# Editing a minibinder against a DDE-type integrase

The target was a DDE-type integrase/transposase/recombinase from Bacilli, possibly a single domain of it.

Target sequence: KKFKPGYSLSDHINRKNLIQTEPTKKNKVWSTDITYIPTQQGRDYLSTIMDRYTKKVIAWDLGKRMTVELVQKTLNKAIKSQDYPEAVILHSDQGSQYTSLEYEELLKYYGMTHSFSR

Starting binder: NAEELKRFIKALIKILSSSSGKDLDKVKKVGKKIHERIAKNEDDEENIKKAFLVANVLAFIIIEKLEAAGDTELAKKAEKIFDELAKLMRR

The two are predicted to dock like this:
């Protein structure tokens, strides 16, 4: 995806893939993504967070647009469902919803580290 | 493995049909569409990844709703399917 000028926080953020090896226990690395689901009336966007060790989705939400609000809701659900784990690495692509100030502040609030795919 | 994923999605839909979970009609409908797409495009890797994600969400929702309804027998069945789906992805 292409970023618009003026939305990038990357001027001072180093966006790297921090996943060197697969985790050996749950609640160490979570993956998040948005995928679209075709419907007869168009498409819905399915936001998910999956634990990379268990390979199980731990939170999801549906929306009509790929928004920061959609991914924030999904993250809040995941944190709550796992009883507020510490030091989780969140892995995402570099979509504007994940690189936004609002999302990065939420990750910092939860003590999470952000890992990025290319 | 598309065939295994198709079987897991079908099993989840069967569990939904056994419950009184009318709130899950949208989830069941989506699951059926993904099952059909897998059957049509078995070698499409991107379609299989999407199908896995949707199956994963289906399992999560089914377990959550069955537990809230107190139907622990069906919830245990759904958890076994969830575990098998997760094993499939570790490979």
């Amino acid at each position: 995806k292409k970023f618009k000028p003026g939305y990038s926080l990357s001027d001072h953020i180093n966006r790297k893939n921090l996943i060197q090896t697969e985790p050996t226990k749950k609640n160490k690395v979570w993956s998040t993504d948005i995928t679209y689901i075709p419907t007869q009336q168009g498409r819905d966007y399915l936001s998910t967070i999956m634990d990379r060790y268990t390979k199980k989705v731990i939170a999801w939400d549906l929306g009509k647009r790929m928004t920061v609000e959609l991914v924030q809701k999904t993250l809040n659900k995941a944190i709550k469902s796992q009883d507020y784990p510490e030091a989780v690495i969140l892995h995402s692509d570099q979509g504007s919803q994940y690189t936004s100030l609002e999302y990065e502040e939420l990750l910092k609030y939860y003590g999470m580290t952000h890992s990025f795919s290319r | 493995n598309a065939e295994e994923l198709k079987r897991f999605i079908k099993a989840l839909i069967k569990i939904l049909s056994s419950s009184s979970g009318k709130d899950l009609d949208k989830v069941k409908k989506v699951g059926k569409k993904i099952h059909e797409r897998i059957a049509k495009n078995e070698d499409d890797e991107e379609n299989i990844k999407k199908a896995f994600l949707v199956a994963n969400v289906l399992a999560f929702i089914i377990i959550e709703k069955l537990e809230a309804a107190g139907d622990t027998e069906l919830a245990k069945k759904a958890e076994k399917i969830f575990d098998e789906l997760a094993k499939l992805m570790r490979r």

All structures and changes in binding described here were predicted, not measured.

## Helix 3 and its neighbors

The first edit was N56->Q, in the binder's helix 3. The asparagine hydrogen-bonded to the backbone of target K55 and V57 and lay against target K56 and V57. The variant was predicted to bind more tightly than the start and became the best design so far. Glutamine kept the hydrogen bonds, though the contact with target K56 disappeared, as did one between binder V57 and target V57. The longer amide may reach the backbone more comfortably, but the contacts alone did not explain the gain.

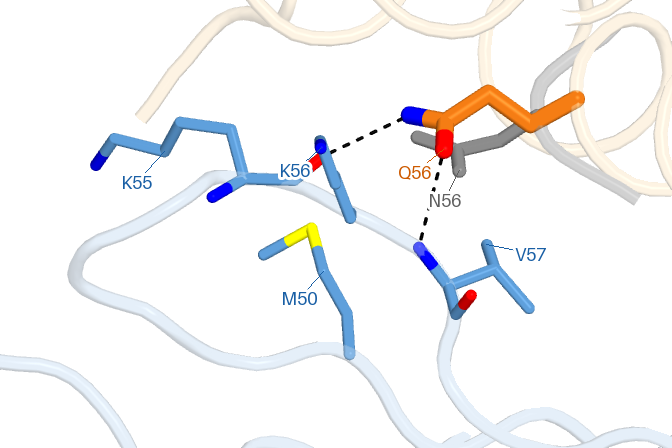
N56->Q beside target K55, K56 and V57, with the old side chain gray, the new one orange and target residues blue. In every panel, a dashed line is a polar contact in that particular model; the discussion ignores those that don't recur across predictions.

Next door, V57->L changed a binder valine nestled against target L46 and W60. The predicted effect on affinity was severely detrimental, and valine stayed. No reliable bound arrangement emerged, perhaps because this hydrophobic spot had little room for a longer side chain.

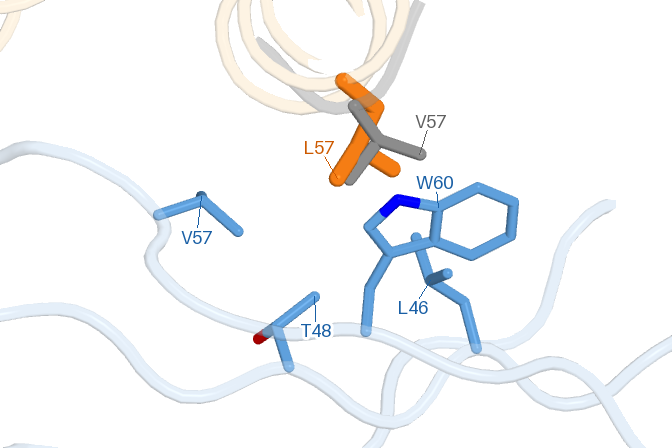
V57->L with target L46, T48, V57 and W60.

In K33->T + L53->G + R91->P, the old K33 on helix 2 touched target I37, L53 met target T48 and V57, and the terminal R91 had no lasting partner. Predicted binding trailed that of the best design so far, and the edits were dropped. T33 met target P38 and binder V54 picked up target T35, but G53 only grazed target V57. Glycine removes hydrophobic surface and destabilizes helices, making it a plausible, though unproven, cause.

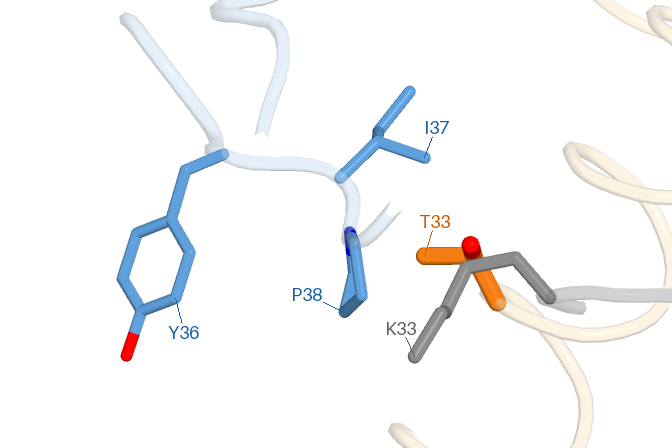
K33->T with target Y36, I37 and P38.

K33->M + Q56->D + D83->Y replaced the lysine against target I37, the glutamine gripping the target backbone, and a helix 4 aspartate salt-bridged to target K56. This one was expected to bind far worse and was discarded. It could not be placed on the target with confidence. Aspartate cannot donate hydrogen bonds as an amide does, and tyrosine lacks the charge for a salt bridge, so either may have contributed.

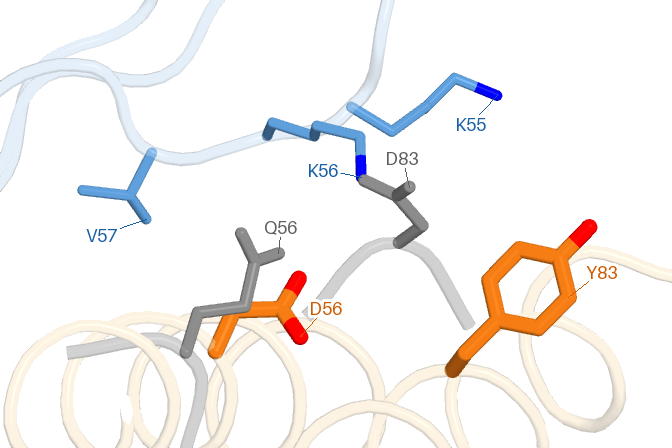
Q56->D and D83->Y near target K55, K56 and V57.

K29->R altered a helix 2 lysine that just brushed target Q40. The modelled interaction was essentially unaffected, so lysine stayed. Arginine brushed Q40 just as lightly, as might be expected of another long, positive side chain.

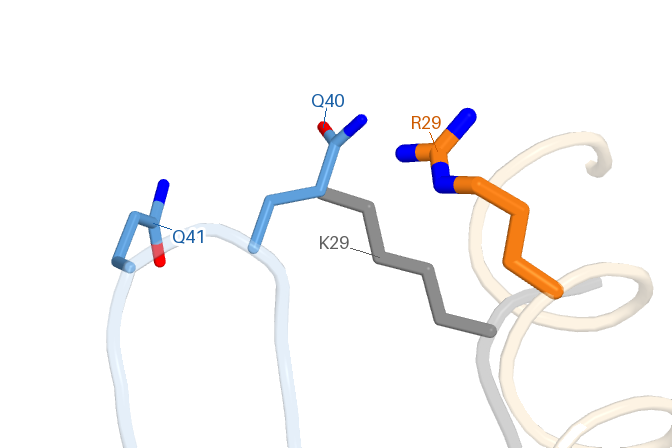
K29->R beside target Q40 and Q41.

V57->I + R91->D revisited the valine against target L46 and W60, along with the unengaged final residue. Relative to the best design so far, it was predicted to bind worse, and neither edit was kept. I57 touched the same residues and D91 found no steady partner, leaving no obvious explanation. Crowding by isoleucine's extra carbon would fit the leucine result, though the charge reversal could also have mattered.

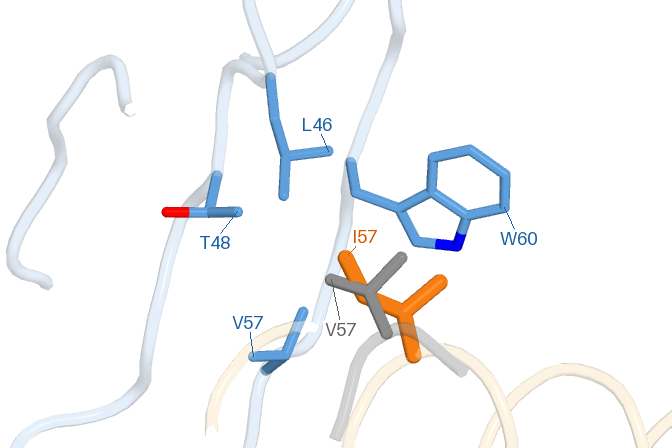
V57->I among target L46, T48, V57 and W60.

## Contacts along helices 2 and 4

K29->S + F82->I + D83->W changed the lysine near target Q40 and two helix 4 residues flanking target K56, one through its ring and one through its charge. The variant was computed to bind less tightly than the best design so far and was set aside. S29 lost touch with the target, I82 scarcely reached K56, and W83 leaned on it without a salt bridge. A looser hold on that lysine was a likely reason.

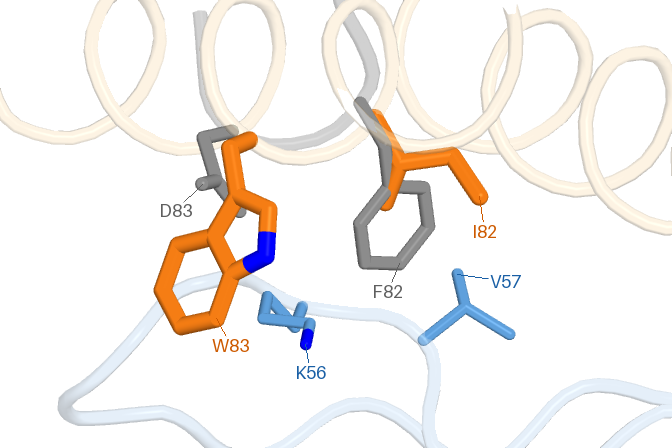
F82->I and D83->W around target K56 and V57.

R37->K replaced a helix 2 arginine that hydrogen-bonded to the backbone of target Y36. No real effect on affinity was expected, and arginine remained. Lysine made no steady contact, while binder V30 settled against target I37. Either the hydrogen bond was worth little or the new contact offset its loss.

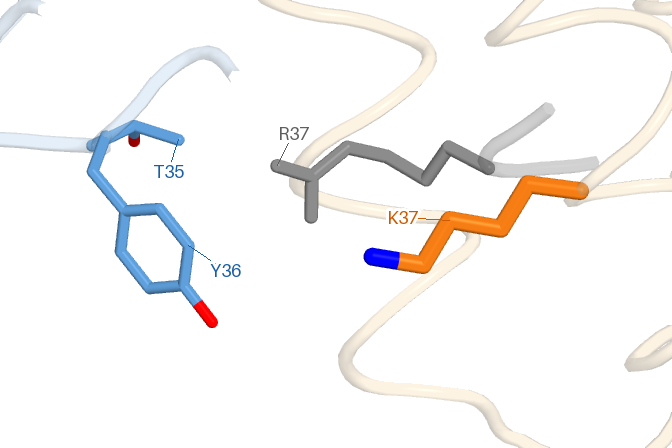
R37->K near target T35 and Y36.

D44->N + R91->Q neutralized two binder loop residues, neither in regular contact with the target. Predicted binding resembled that of the best design so far, which stood. Both replacements stayed unengaged, probably explaining the tie, although binder R90 gained a hydrogen bond to the backbone of target Y53.

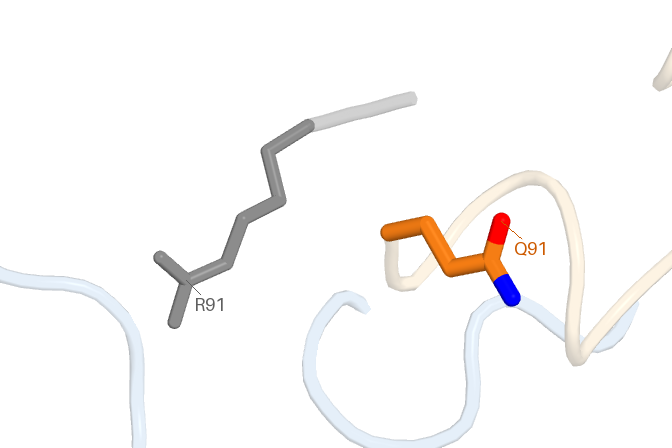
R91->Q, with the old binder laid onto the new pose and no target residue close enough to draw.

## Facing the target's 55–57 loop and nearby strands

Q56->V + F82->I swapped the binder's backbone-bonding glutamine and its ring against target K56. The prediction here was much worse binding, and both edits were dropped. No dependable complex emerged. Valine's side chain cannot hydrogen-bond, and since F82->I had appeared earlier in a milder loss, the missing amide was the stronger suspect.

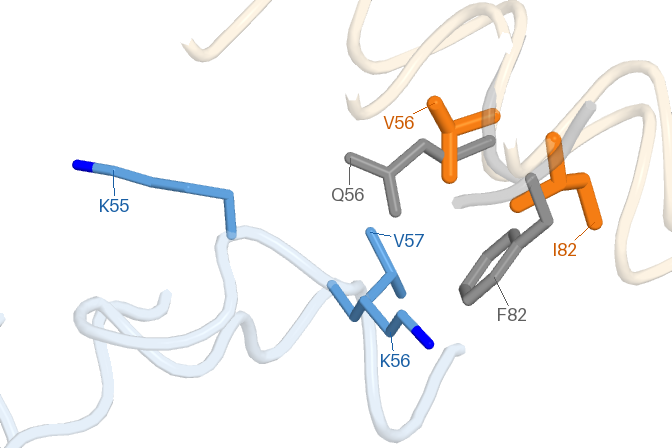
Q56->V and F82->I near target K55, K56 and V57.

L53->A + V57->T changed the binder leucine against target T48 and V57 and the valine against target L46 and W60. The modelled interaction suffered badly, so the pair was discarded. Its position on the target was uncertain. Alanine offers less hydrophobic surface, while threonine brings a hydroxyl into oily surroundings, and either could have been costly.

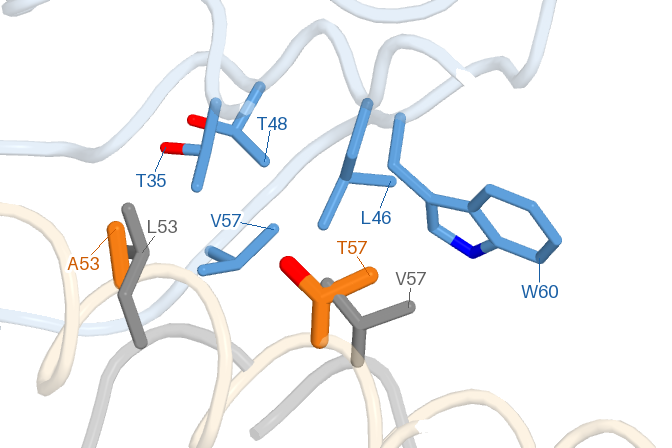
V57->T and L53->A facing target T35, L46, T48, V57 and W60.

Q56->K + F60->H replaced the amide at the target backbone and a helix 3 phenylalanine resting on target I58 and W60. Against the best design so far, the variant was expected to bind far worse, and it went no further. It too lacked a trustworthy bound structure. Lysine would add positive charge beside target K55 and K56, and histidine would make a hydrophobic contact more polar.

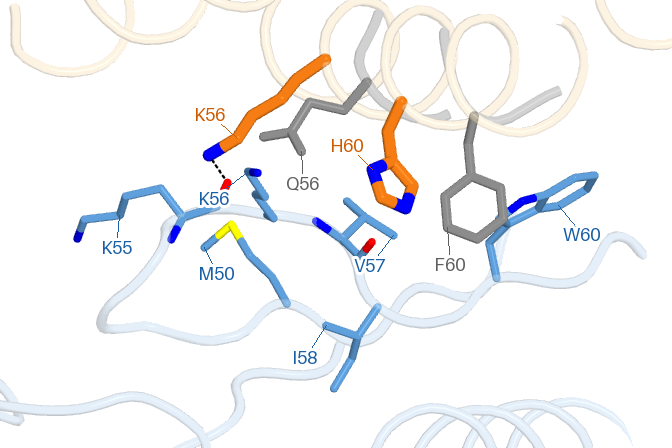
F60->H and Q56->K with target K55, K56, V57, I58 and W60.

## Along the target's Y36–Q40 stretch and W60

In K29->E + K33->Y + V54->I, the old K29 skimmed target Q40, K33 lay on target I37, and V54 on helix 3 lightly touched target T35 and L46. This variant was predicted to bind more tightly and became the best design so far. E29 lay against target T39 and Q40 and hydrogen-bonded to Q40's backbone. Y33 bonded to the backbone of target Y36 and rested on P38, a natural pairing of aromatic ring and proline. I54 added a faint touch on target I37. Helix 2's fuller engagement probably helped, though no edit was isolated.

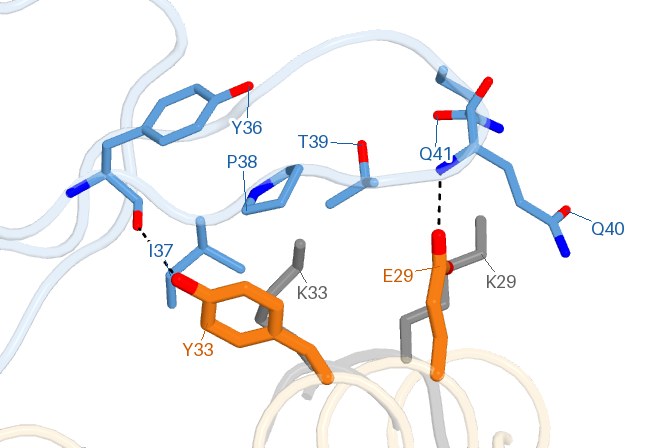
K33->Y and K29->E along target Y36 through Q41.

F60->M changed the binder ring that now rested on target W60 alone. The computed effect on affinity was beneficial, and the edit was carried forward. Methionine reached both target V57 and W60, and binder I54 closed in on target I37. A flexible hydrophobic chain may follow this surface better than a rigid ring.

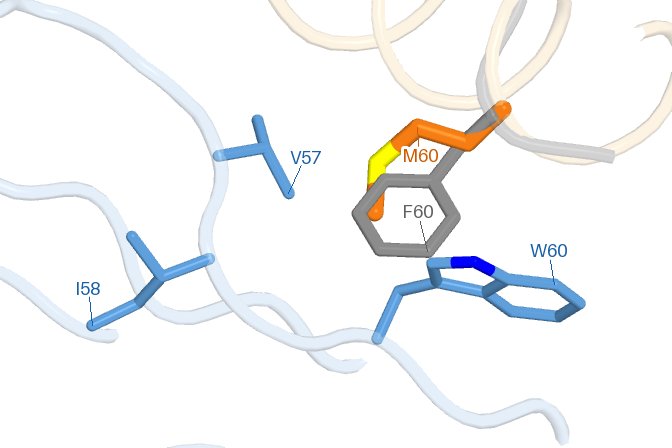
F60->M beside target V57, I58 and W60.

K26->Y + L53->I edited a helix 2 lysine grazing target T39 and the leucine on target T48. Predicted binding surpassed that of the best design so far, and both edits were kept. Y26 sat against T39, and I53 met target M50 as well as T48. Binder E29 firmed up against target Q40, while I54 eased off target I37. Either new side chain could have helped by burying more surface.

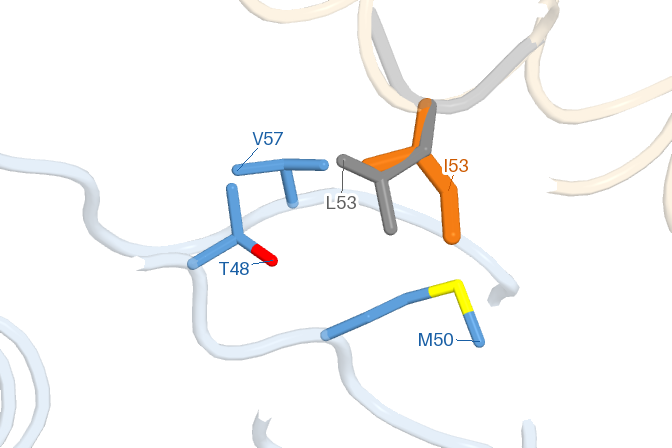
L53->I with target T48, M50 and V57.

V57->W + F82->E + M89->D replaced the binder valine against target L46, V57 and W60, plus helix 4 residues lying on target K56 and K55, respectively. The variant was expected to bind much worse and was not kept. W57 spread across target I37, L46, W60 and L62, but E82 and D89 hardly reached their lysines. Binder I54 gained target T35, while E29 slipped from target Q40 and I53 from M50. Tryptophan may have wedged the surfaces apart, and the acids apparently made poor substitutes for hydrophobic contact.

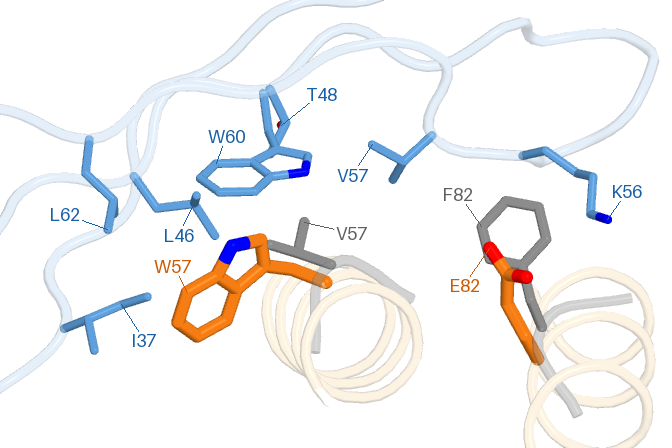
V57->W and F82->E with target I37, L46, K56, V57, W60 and L62.

## The whole interface

The best design overall carried K26->Y + K29->E + K33->Y + L53->I + V54->I + N56->Q + F60->M. It had a confidently modelled interface and was predicted to bind far better than the start.

Final binder: NAEELKRFIKALIKILSSSSGKDLDYVKEVGKYIHERIAKNEDDEENIKKAFIIAQVLAMIIIEKLEAAGDTELAKKAEKIFDELAKLMRR

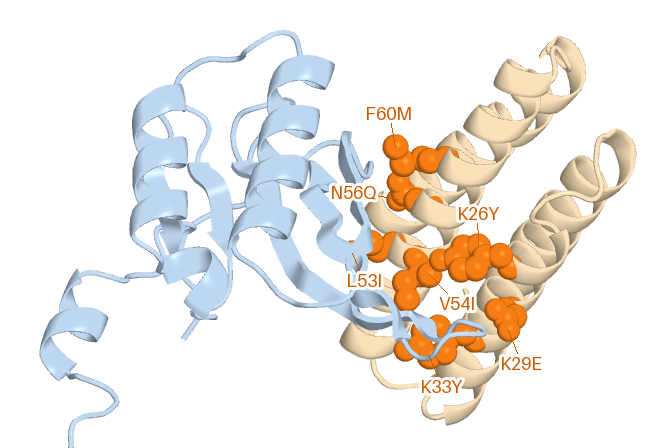
The final complex, with the target pale blue, the binder pale orange and side chains that differ from the start as orange spheres.

The predictions favored a closely fitted, hydrophobic helix 3: isoleucine at binder position 53 against target T48 and M50, compact valine at 57 against target L46, V57 and W60, and methionine at 60 joining I61 on target W60. Binder position 56 did best with glutamine bonding to the backbone of target K55 and V57.

On helix 2, they favored Y26, E29 and Y33 along the target's Y36–Q40 stretch, though each arrived with other edits. Unchanged binder residues completed the interface: K50 paired with target D33, F82, D83 and A86 surrounded target K56, and M89 and R90 covered target K55.

The modelled losses argue against enlarging binder position 57 and, less directly, against making 57 or 60 polar, shrinking 53, removing the amide at 56, or giving up the ring and salt bridge at target K56.